An arginine set among glutamates is the most distinctive residue of the helical site considered here. The target is the DNA-binding protein H-NS from Escherichia coli O6:H1, and the binder is an antibody Fv.

Target sequence: SEALKILNNIRTLRAQARECTLETLEEMLEKLEVVVNERREEESAAAAEVEERTRKLQQYREMLIADGIDPNELLNSLAAVKSGTKAKRAQRPAKYSYVDENGETKTWTGQGRTPAVIKKAMDEQGKSLDDFLIKQ

Starting design: VH: EVQLVQSGAEVKKPGSSVKVSCKASGYTKSLLYVHWVRQAPGQGLEWIGEIVTLDDKAKYNQKFKDRATLTVDKSTSTAYMELSSLRSEDTAVYYCARGRSPFGLETLDVWGQGTLVTVSS VL: DIQMTQSPSSVSASVGDRVTITCKASQSIGDELAWYQQKPGKSPKLLIYKTNTRASGVPSRFSDSGSGTDFTLTISSLQPEDFATYFCQQRFGGTATFGGGTKVEIK

Predicted complex (target, then binder):
């Protein structure tokens, strides 16, 4: 708002504040403290909800992998039901797990082309496929 | 500077209510948040809730939300905590404290002296 | 609710000792943690918060560290007036939870 733009400009604020008593300025400062704290608490609570959801999704992915269920197979099955397309052929159980360049956990059956992240780790960091095996 | 002075010790029977007062003196404009915390004998600190003095909005620890009521009388700069349906496990010292948050974290920087509430048959 | 697990429950120490107290949160709270000192028969006193922000009058021998879930309070050289019970408190998301306390006693 226009009032907030005045507050955020030190030269304009000084000029307009000359018309206020010190007491009024102190009261304004106290009210602003409350408003800022409320916003901080709201942002912290929202961040906590996002973090908790992310943690639960990661936990469920790990449980699916431990049970031999490929998370991509589940996603494809849900997509097929929602879109009305015929169900896709069941994928082989995942054998390896890795974190991609976007920070997301991915799995690989061991079939086909080696994921770039795994290949880079083996080529540049001396790792082996056993370092990425899904552990029970 | 602000100082918080609480009401005196009380002895209550199970099932009754208690209302503890917390009177602020000094620079009372800085009393923006009033928190209530209790401490059972030999135990740690337990947060009961807080009230914003500007608009009387209160937040409660979920454990107490059905039994605790926080209020403020701005004309006398006095905060109150009422706890109903008292049980023997409510025996504790009850503290009020000022909350301030100028640097990104609300902390309890001024405390009252505490009020002992004893609940016994 | 966010649970705060404080350890140890007590420490026996001598003047001059380095004392370390830990708090673990059940979920990440960023740096939204405060430490309080309480002497017998007295109200708690704010010591330090938000990673090395000391309250007015608190000596520099008190420091804290940590973020996320694991936090420590350190007293670098224990003094006679430091024998007390110490509590952590989280303020994440507008509610509060105290740790169980750590009693620092004379050895």
């Amino acid at each position: 708002s226009e009032a907030l733009k005045i507050l955020n400009n030190i030269r304009t604020l000084r000029a307009q504040a000359r018309e206020c008593t010190l007491e009024t300025l102190e009261e304004m400062l106290e009210k602003l403290e409350v408003v800022v704290n409320e916003r901080r608490e709201e942002e912290s609570a929202a961040a906590a909800e996002v973090e908790e959801r992310t943690r639960k999704l990661q936990q469920y992915r790990e449980m699916l992998i431990a049970d031999g269920i490929d998370p991509n197979e589940l996603l494809n099955s849900l997509a097929a039901v929602k879109s009305g397309t015929k169900a896709k052929r069941a994928q082989r159980p995942a054998k390896y797990s890795y974190v991609d360049e976007n920070g997301e956990t991915k799995t690989w059956t061991g079939q086909g082309r080696t994921p770039a992240v795994i290949k880079k780790a083996m080529d540049e960091q001396g790792k082996s496929l056993d370092d990425f095996l899904i552990k029970q | 500077e602000v100082q918080l002075v609480q009401s005196g010790a009380e002895v209550k029977k199970p099932g009754s209510s208690v209302k503890v007062s917390c009177k602020a003196s000094g620079y009372t404009k800085s009393l923006l948040y009033v928190h209530w915390v209790r401490q059972a004998p030999g135990q740690g600190l337990e947060w009961i809730g807080e009230i914003v003095t500007l608009d009387d909005k209160a937040k409660y620890n979920q454990k107490f939300k059905d039994r605790a009521t926080l209020t403020v009388d701005k004309s006398t700069s006095t905060a109150y905590m009422e706890l109903s349906s008292l049980r023997s496990e409510d025996t504790a010292v009850y503290y009020c404290a000022r909350g301030r948050s100028p640097f990104g974290l609300e902390t309890l920087d001024v405390w009252g002296q505490g009020t002992l509430v004893t609940v016994s048959s | 609710d966010i649970q705060m697990t404080q350890s140890p429950s007590s420490v026996s120490a001598s003047v001059g000792d380095r004392v370390t107290i830990t708090c673990k949160a059940s979920q990440s709270i960023g740096d939204e943690l405060a430490w309080y000192q309480q002497k017998p028969g007295k109200s708690p006193k704010l010591l330090i918060y938000k990673t090395n922000t000391r309250a007015s009058g608190v000596p520099s021998r008190f420091s804290d560290s940590g973020s996320g879930t694991d936090f420590t309070l350190t007293i670098s050289s224990l003094q006679p007036e430091d024998f007390a019970t110490y509590f952590c408190q989280q303020r994440f998301g507008g509610t509060a939870t105290f740790g169980g306390g750590t009693k620092v006693e004379i050895k």

Binder residues are marked VH or VL and numbered sequentially along each chain; unmarked residues are the target's. However plausible, all structures and binding effects described here are computed, not measured.

## Variant 1

With VL T53N, F92Y and T95I, the modelled interface improves, and this variant becomes the current lead. The starting design has no reliable placement on the target, whereas VL Y92 now rests against S44. Neither VL N53 nor VL I95 holds a contact, so the tyrosine is a plausible contributor, though its effect is not isolated.

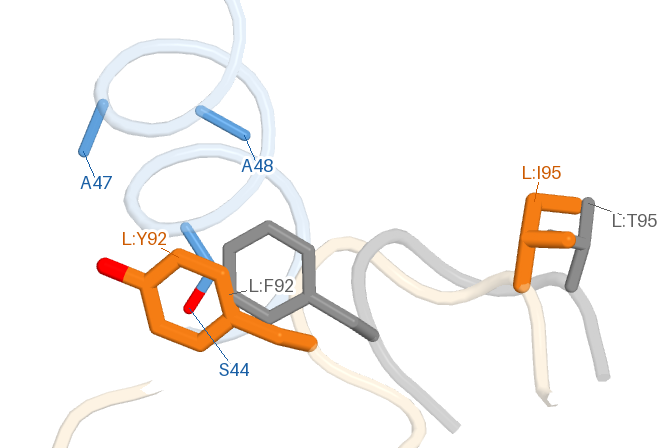
VL F92Y and T95I with S44, A47 and A48, showing old side chains in gray, new ones in orange and target residues in blue. In every panel, a dashed line is a polar contact in that particular model; the text counts only contacts that most of the models share.

## Variant 2

The modelled interface deteriorates sharply with VH K29R, S30I, Y33W and S101N. In the current lead, VH K29 forms a salt bridge with E23, VH S30 grazes E30, and VH Y33 and VH S101 both lie against N37, the tyrosine hydrogen-bonding to it. The variant cannot be placed reliably, perhaps because larger side chains disturb the fit around N37.

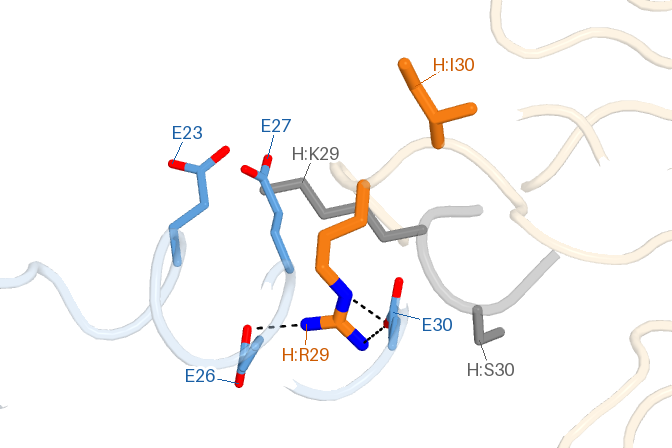
VH K29R and S30I with E23, E26, E27 and E30.

## Variant 3

VH S101G and G104S, together with VL G94N and I95T, also make the modelled interface deteriorate severely. The current lead uses the backbone at VH S101 and VH G104 to hydrogen-bond with E33 and R40, respectively; the variant has no dependable pose. Adding and removing glycines may change the shapes these loops prefer.

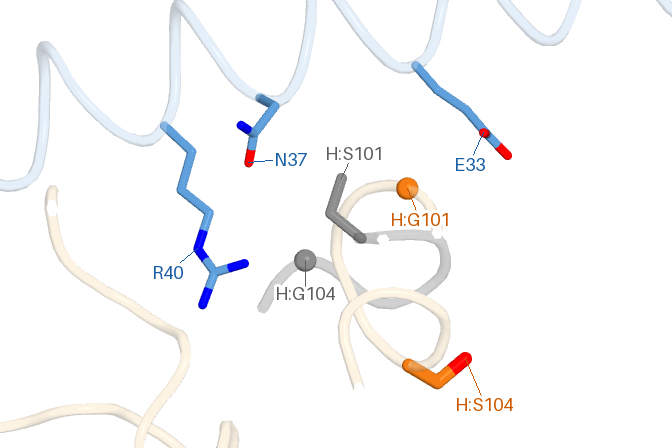
VH S101G and G104S with E33, N37 and R40.

## Variant 4

Combining VH P102L and E106M with VL E32W and R91K improves the modelled interface, and all four are carried forward. VL W32 lies against R40 and S44, where the glutamate had no stable contact. VH M106 gives up a hydrogen bond to N37 but removes a negative charge near E41, while VL K91 preserves the salt bridge to E41. VH L102 loses a marginal contact with E33.

Added packing and reduced repulsion may outweigh the loss of the VH R100 salt bridge to E33 and the VH G104 hydrogen bond to R40.

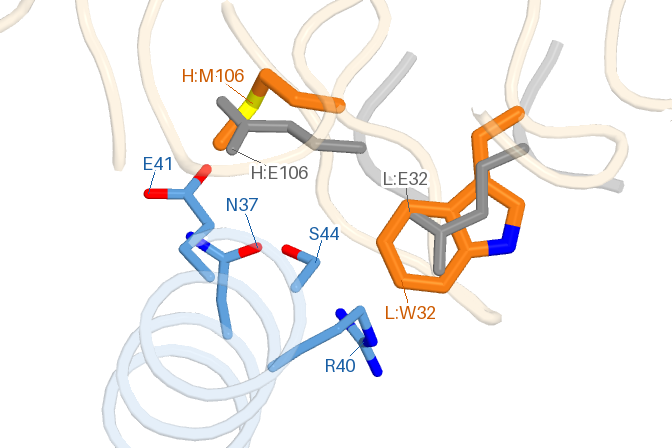
VH E106M and VL E32W with N37, R40, E41 and S44.

## Variant 5

The reversions VH L102P and VL W32E, N53T and Y92F leave the modelled interface essentially unchanged and are not adopted. VL F92 covers S44 and A48 as the tyrosine does, but VL E32 only brushes R40 and S44. New salt bridges, from VH K29 to E27 and VH R100 to E33, may offset the lost tryptophan packing.

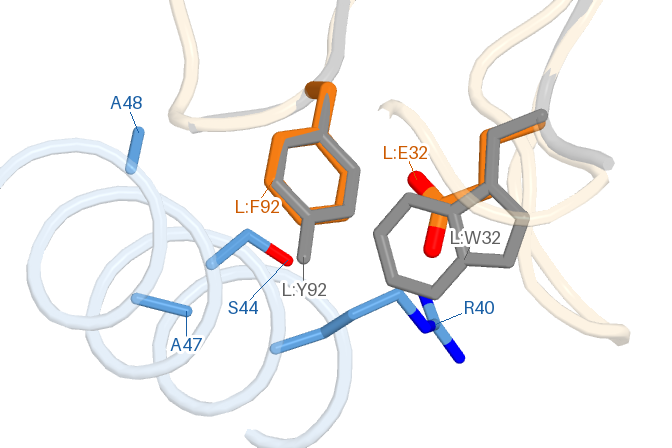
VL Y92F and W32E with R40, S44, A47 and A48.

## Variant 6

Under VL W32Q and Y92Q, the modelled interface deteriorates. The two rings previously covered R40, S44 and A48, whereas the glutamines manage only a glancing contact from VL Q92 to S44. Comparison with variant 5 suggests that this patch needs at least one aromatic side chain.

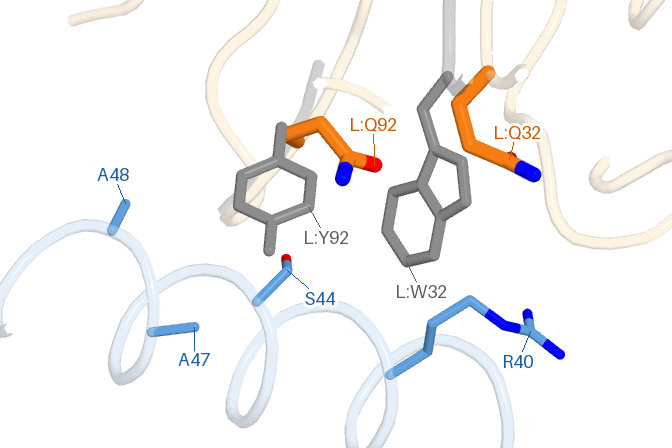
VL Y92Q and W32Q with R40, S44, A47 and A48.

## Variant 7

VH L32H and K57N plus VL S28Y cause the modelled interface to deteriorate. VH H32 adds a hydrogen bond to E30 and packing against V34, and VL Y28 keeps the backbone bond to E51. However, VH N57 loses a light contact with E38, and VH V52 and VH L54 stop packing against V34 and K31, respectively. These losses may outweigh the gains, which include VH R100 salt bridges to E30 and E33.

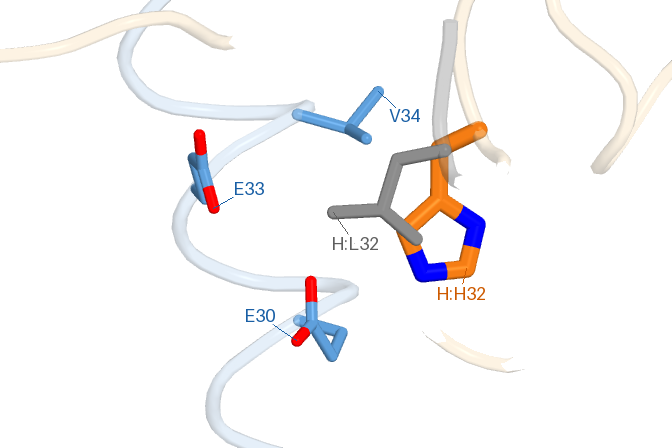
VH L32H with E30, E33 and V34.

## Variant 8

On introducing VH L32H, Y33S and S101R, the modelled interface deteriorates greatly. In the current lead, VH L32 meets E30, VH Y33 meets V34 and hydrogen-bonds to N37, and VH S101 hydrogen-bonds to N37 and R40. No credible placement survives. As in variant 2, both hydrogen-bonding partners of N37 are replaced, which suggests that they help anchor the binder.

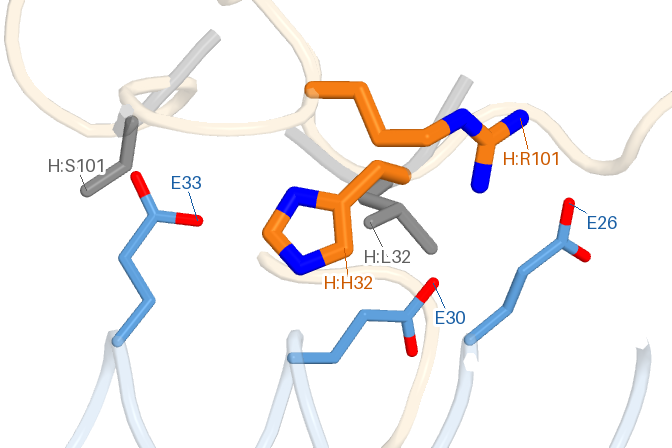
VH S101R and L32H with E26, E30 and E33, the old binder superimposed on the new pose.

## Variant 9

The modelled interface deteriorates with VH L31I, L102P and F103L and VL Y92F. VL F92 stays against S44 and makes backbone hydrogen bonds to R40 and S44, but no longer covers A48. VL Q27 also loses contacts with A48 and E51. The three VH positions make little or no contact before or after, so the responsible substitution is unclear.

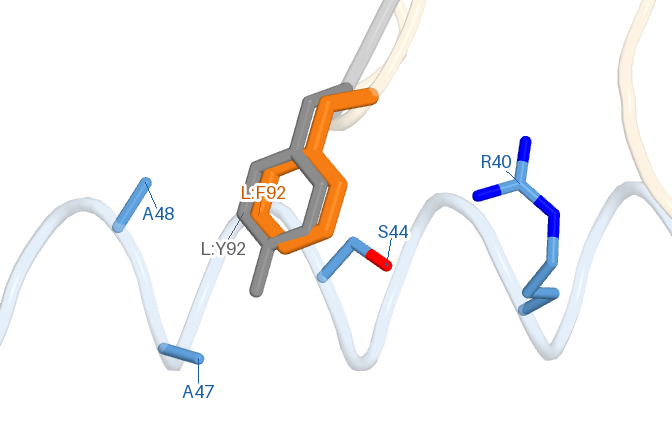
VL Y92F with R40, S44, A47 and A48.

## Variant 10

VH F103D and VL G30K improve the modelled interface slightly, and both enter the current lead. Neither position holds a target contact before or after. Elsewhere, VH L54 gains packing against E30, while VH S101 loses packing against N37 and VL Q27 its hydrogen bond to A48. The contacts do not explain the gain.

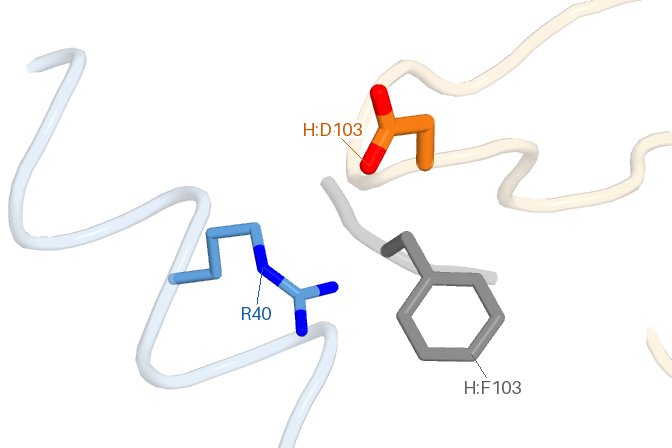
VH F103D with R40.

## Variant 11

When VH S101L accompanies VL Y92N and G94R, the modelled interface deteriorates. VH L101 lies against E33 and N37 but lacks the serine's hydrogen bonds to N37 and R40, and VH Y33 loses its bond to N37. VL N92 hydrogen-bonds to S44 without replacing the ring's packing, and VL R94 only skims E41 and E42. Losses around both N37 and S44 probably contribute.

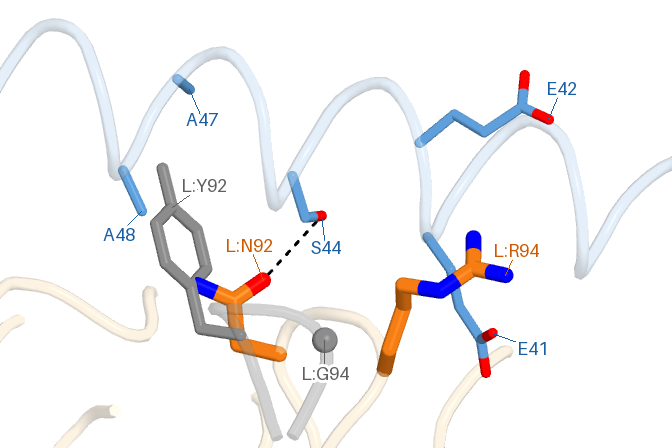
VL Y92N and G94R with E41, E42, S44, A47 and A48.

## Variant 12

With VH L32T and VL N53T and Y92F, the modelled interface holds level, and the current lead stands. VH T32 keeps the packing against E30 and adds a hydrogen bond. VL F92 loses backbone bonds to S44 and A45 but still covers S44 and A48, suggesting that the ring matters more than the hydroxyl.

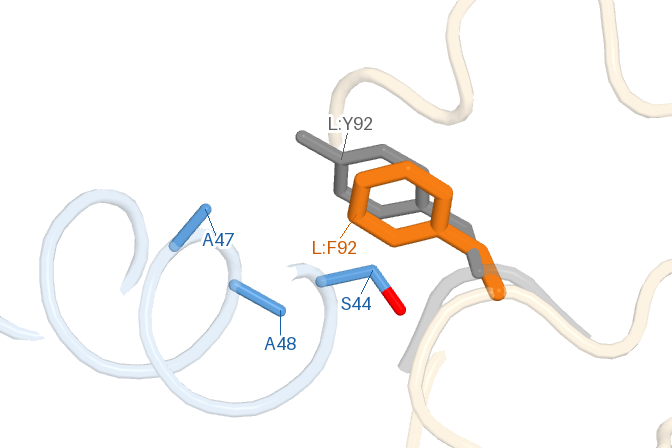
VL Y92F with S44, A47 and A48.

## Variant 13

VH L105I and T107V make no appreciable difference to the modelled interface and are not retained. Neither position engages the target before or after, consistent with a neutral result.

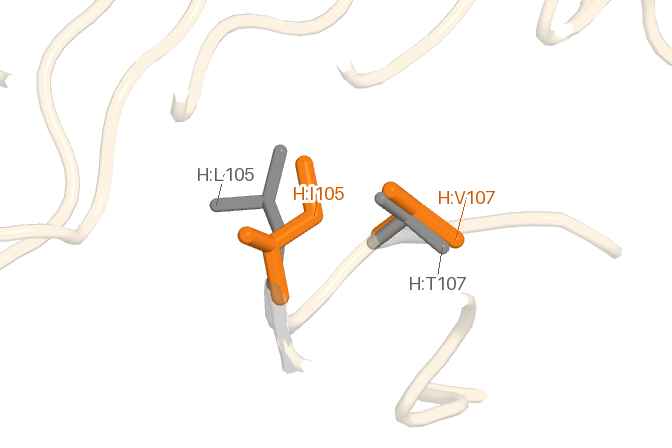
VH L105I and T107V, with no target residue near enough to draw.

## Variant 14

The modelled interface remains much the same with VL G93M and G94N, so neither is kept. VL M93 packs against S44 and A45, where the glycine made only faint contacts, and VL N94 grazes E41. Losses elsewhere, including the VH K57 salt bridge to E38 and the VL S28 hydrogen bond to E51, may cancel the added packing.

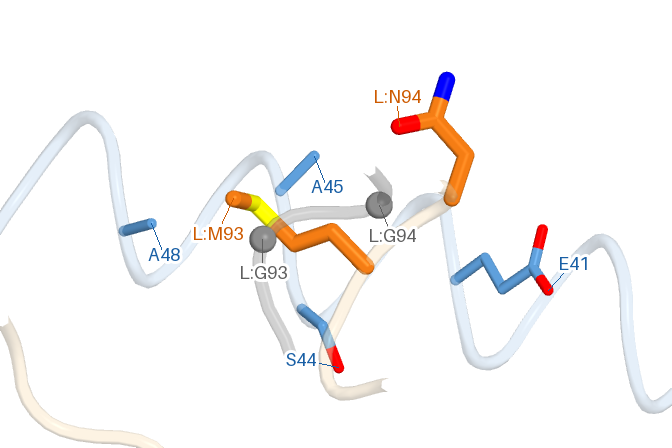
VL G93M and G94N with E41, S44, A45 and A48.

## Final design and target preferences

Variant 10 is the best overall, carrying VH P102L, F103D and E106M and VL G30K, E32W, T53N, R91K, F92Y and T95I. Its modelled interface improves greatly on the start, although confidence in it is only moderate.

Final design: VH: EVQLVQSGAEVKKPGSSVKVSCKASGYTKSLLYVHWVRQAPGQGLEWIGEIVTLDDKAKYNQKFKDRATLTVDKSTSTAYMELSSLRSEDTAVYYCARGRSLDGLMTLDVWGQGTLVTVSS VL: DIQMTQSPSSVSASVGDRVTITCKASQSIKDWLAWYQQKPGKSPKLLIYKTNNRASGVPSRFSDSGSGTDFTLTISSLQPEDFATYFCQQKYGGIATFGGGTKVEIK

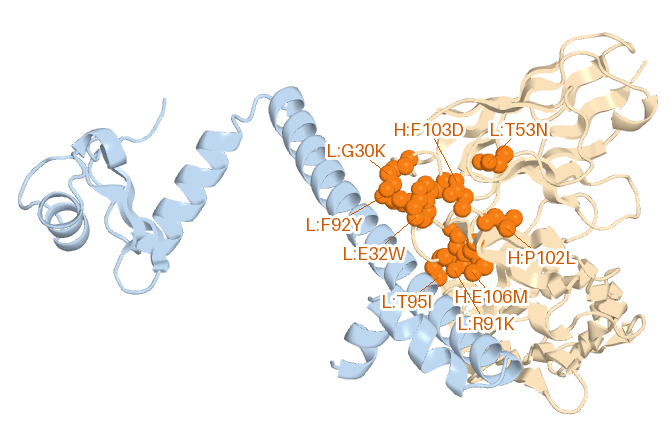
The final complex, with the target in pale blue, the binder in pale orange and side chains that differ from the start as orange spheres.

The predictions favor a binder that packs against both ends of this helical site and makes polar contacts between them. At one end, hydrophobic VH L32, V52 and L54 cover the target's E30, K31 and V34, with threonine apparently tolerated at VH 32. At the other, tyrosine or phenylalanine at VL 92 covers S44 and A48, supported by a replaceable VL W32 against R40 and S44.

In the middle, they favor hydrogen bonds to N37 from VH Y33 and the small, polar VH S101. Lysines suit the nearby glutamates, with VH K57 pairing with E38, and VH K59 and VL K91 with E41.

The predictions disfavor replacing the partners of N37, exchanging the VL 92 ring for an amide and, more tentatively, placing an acid at VH 106 near E41. Because every variant combines substitutions, these preferences for individual positions remain inferences.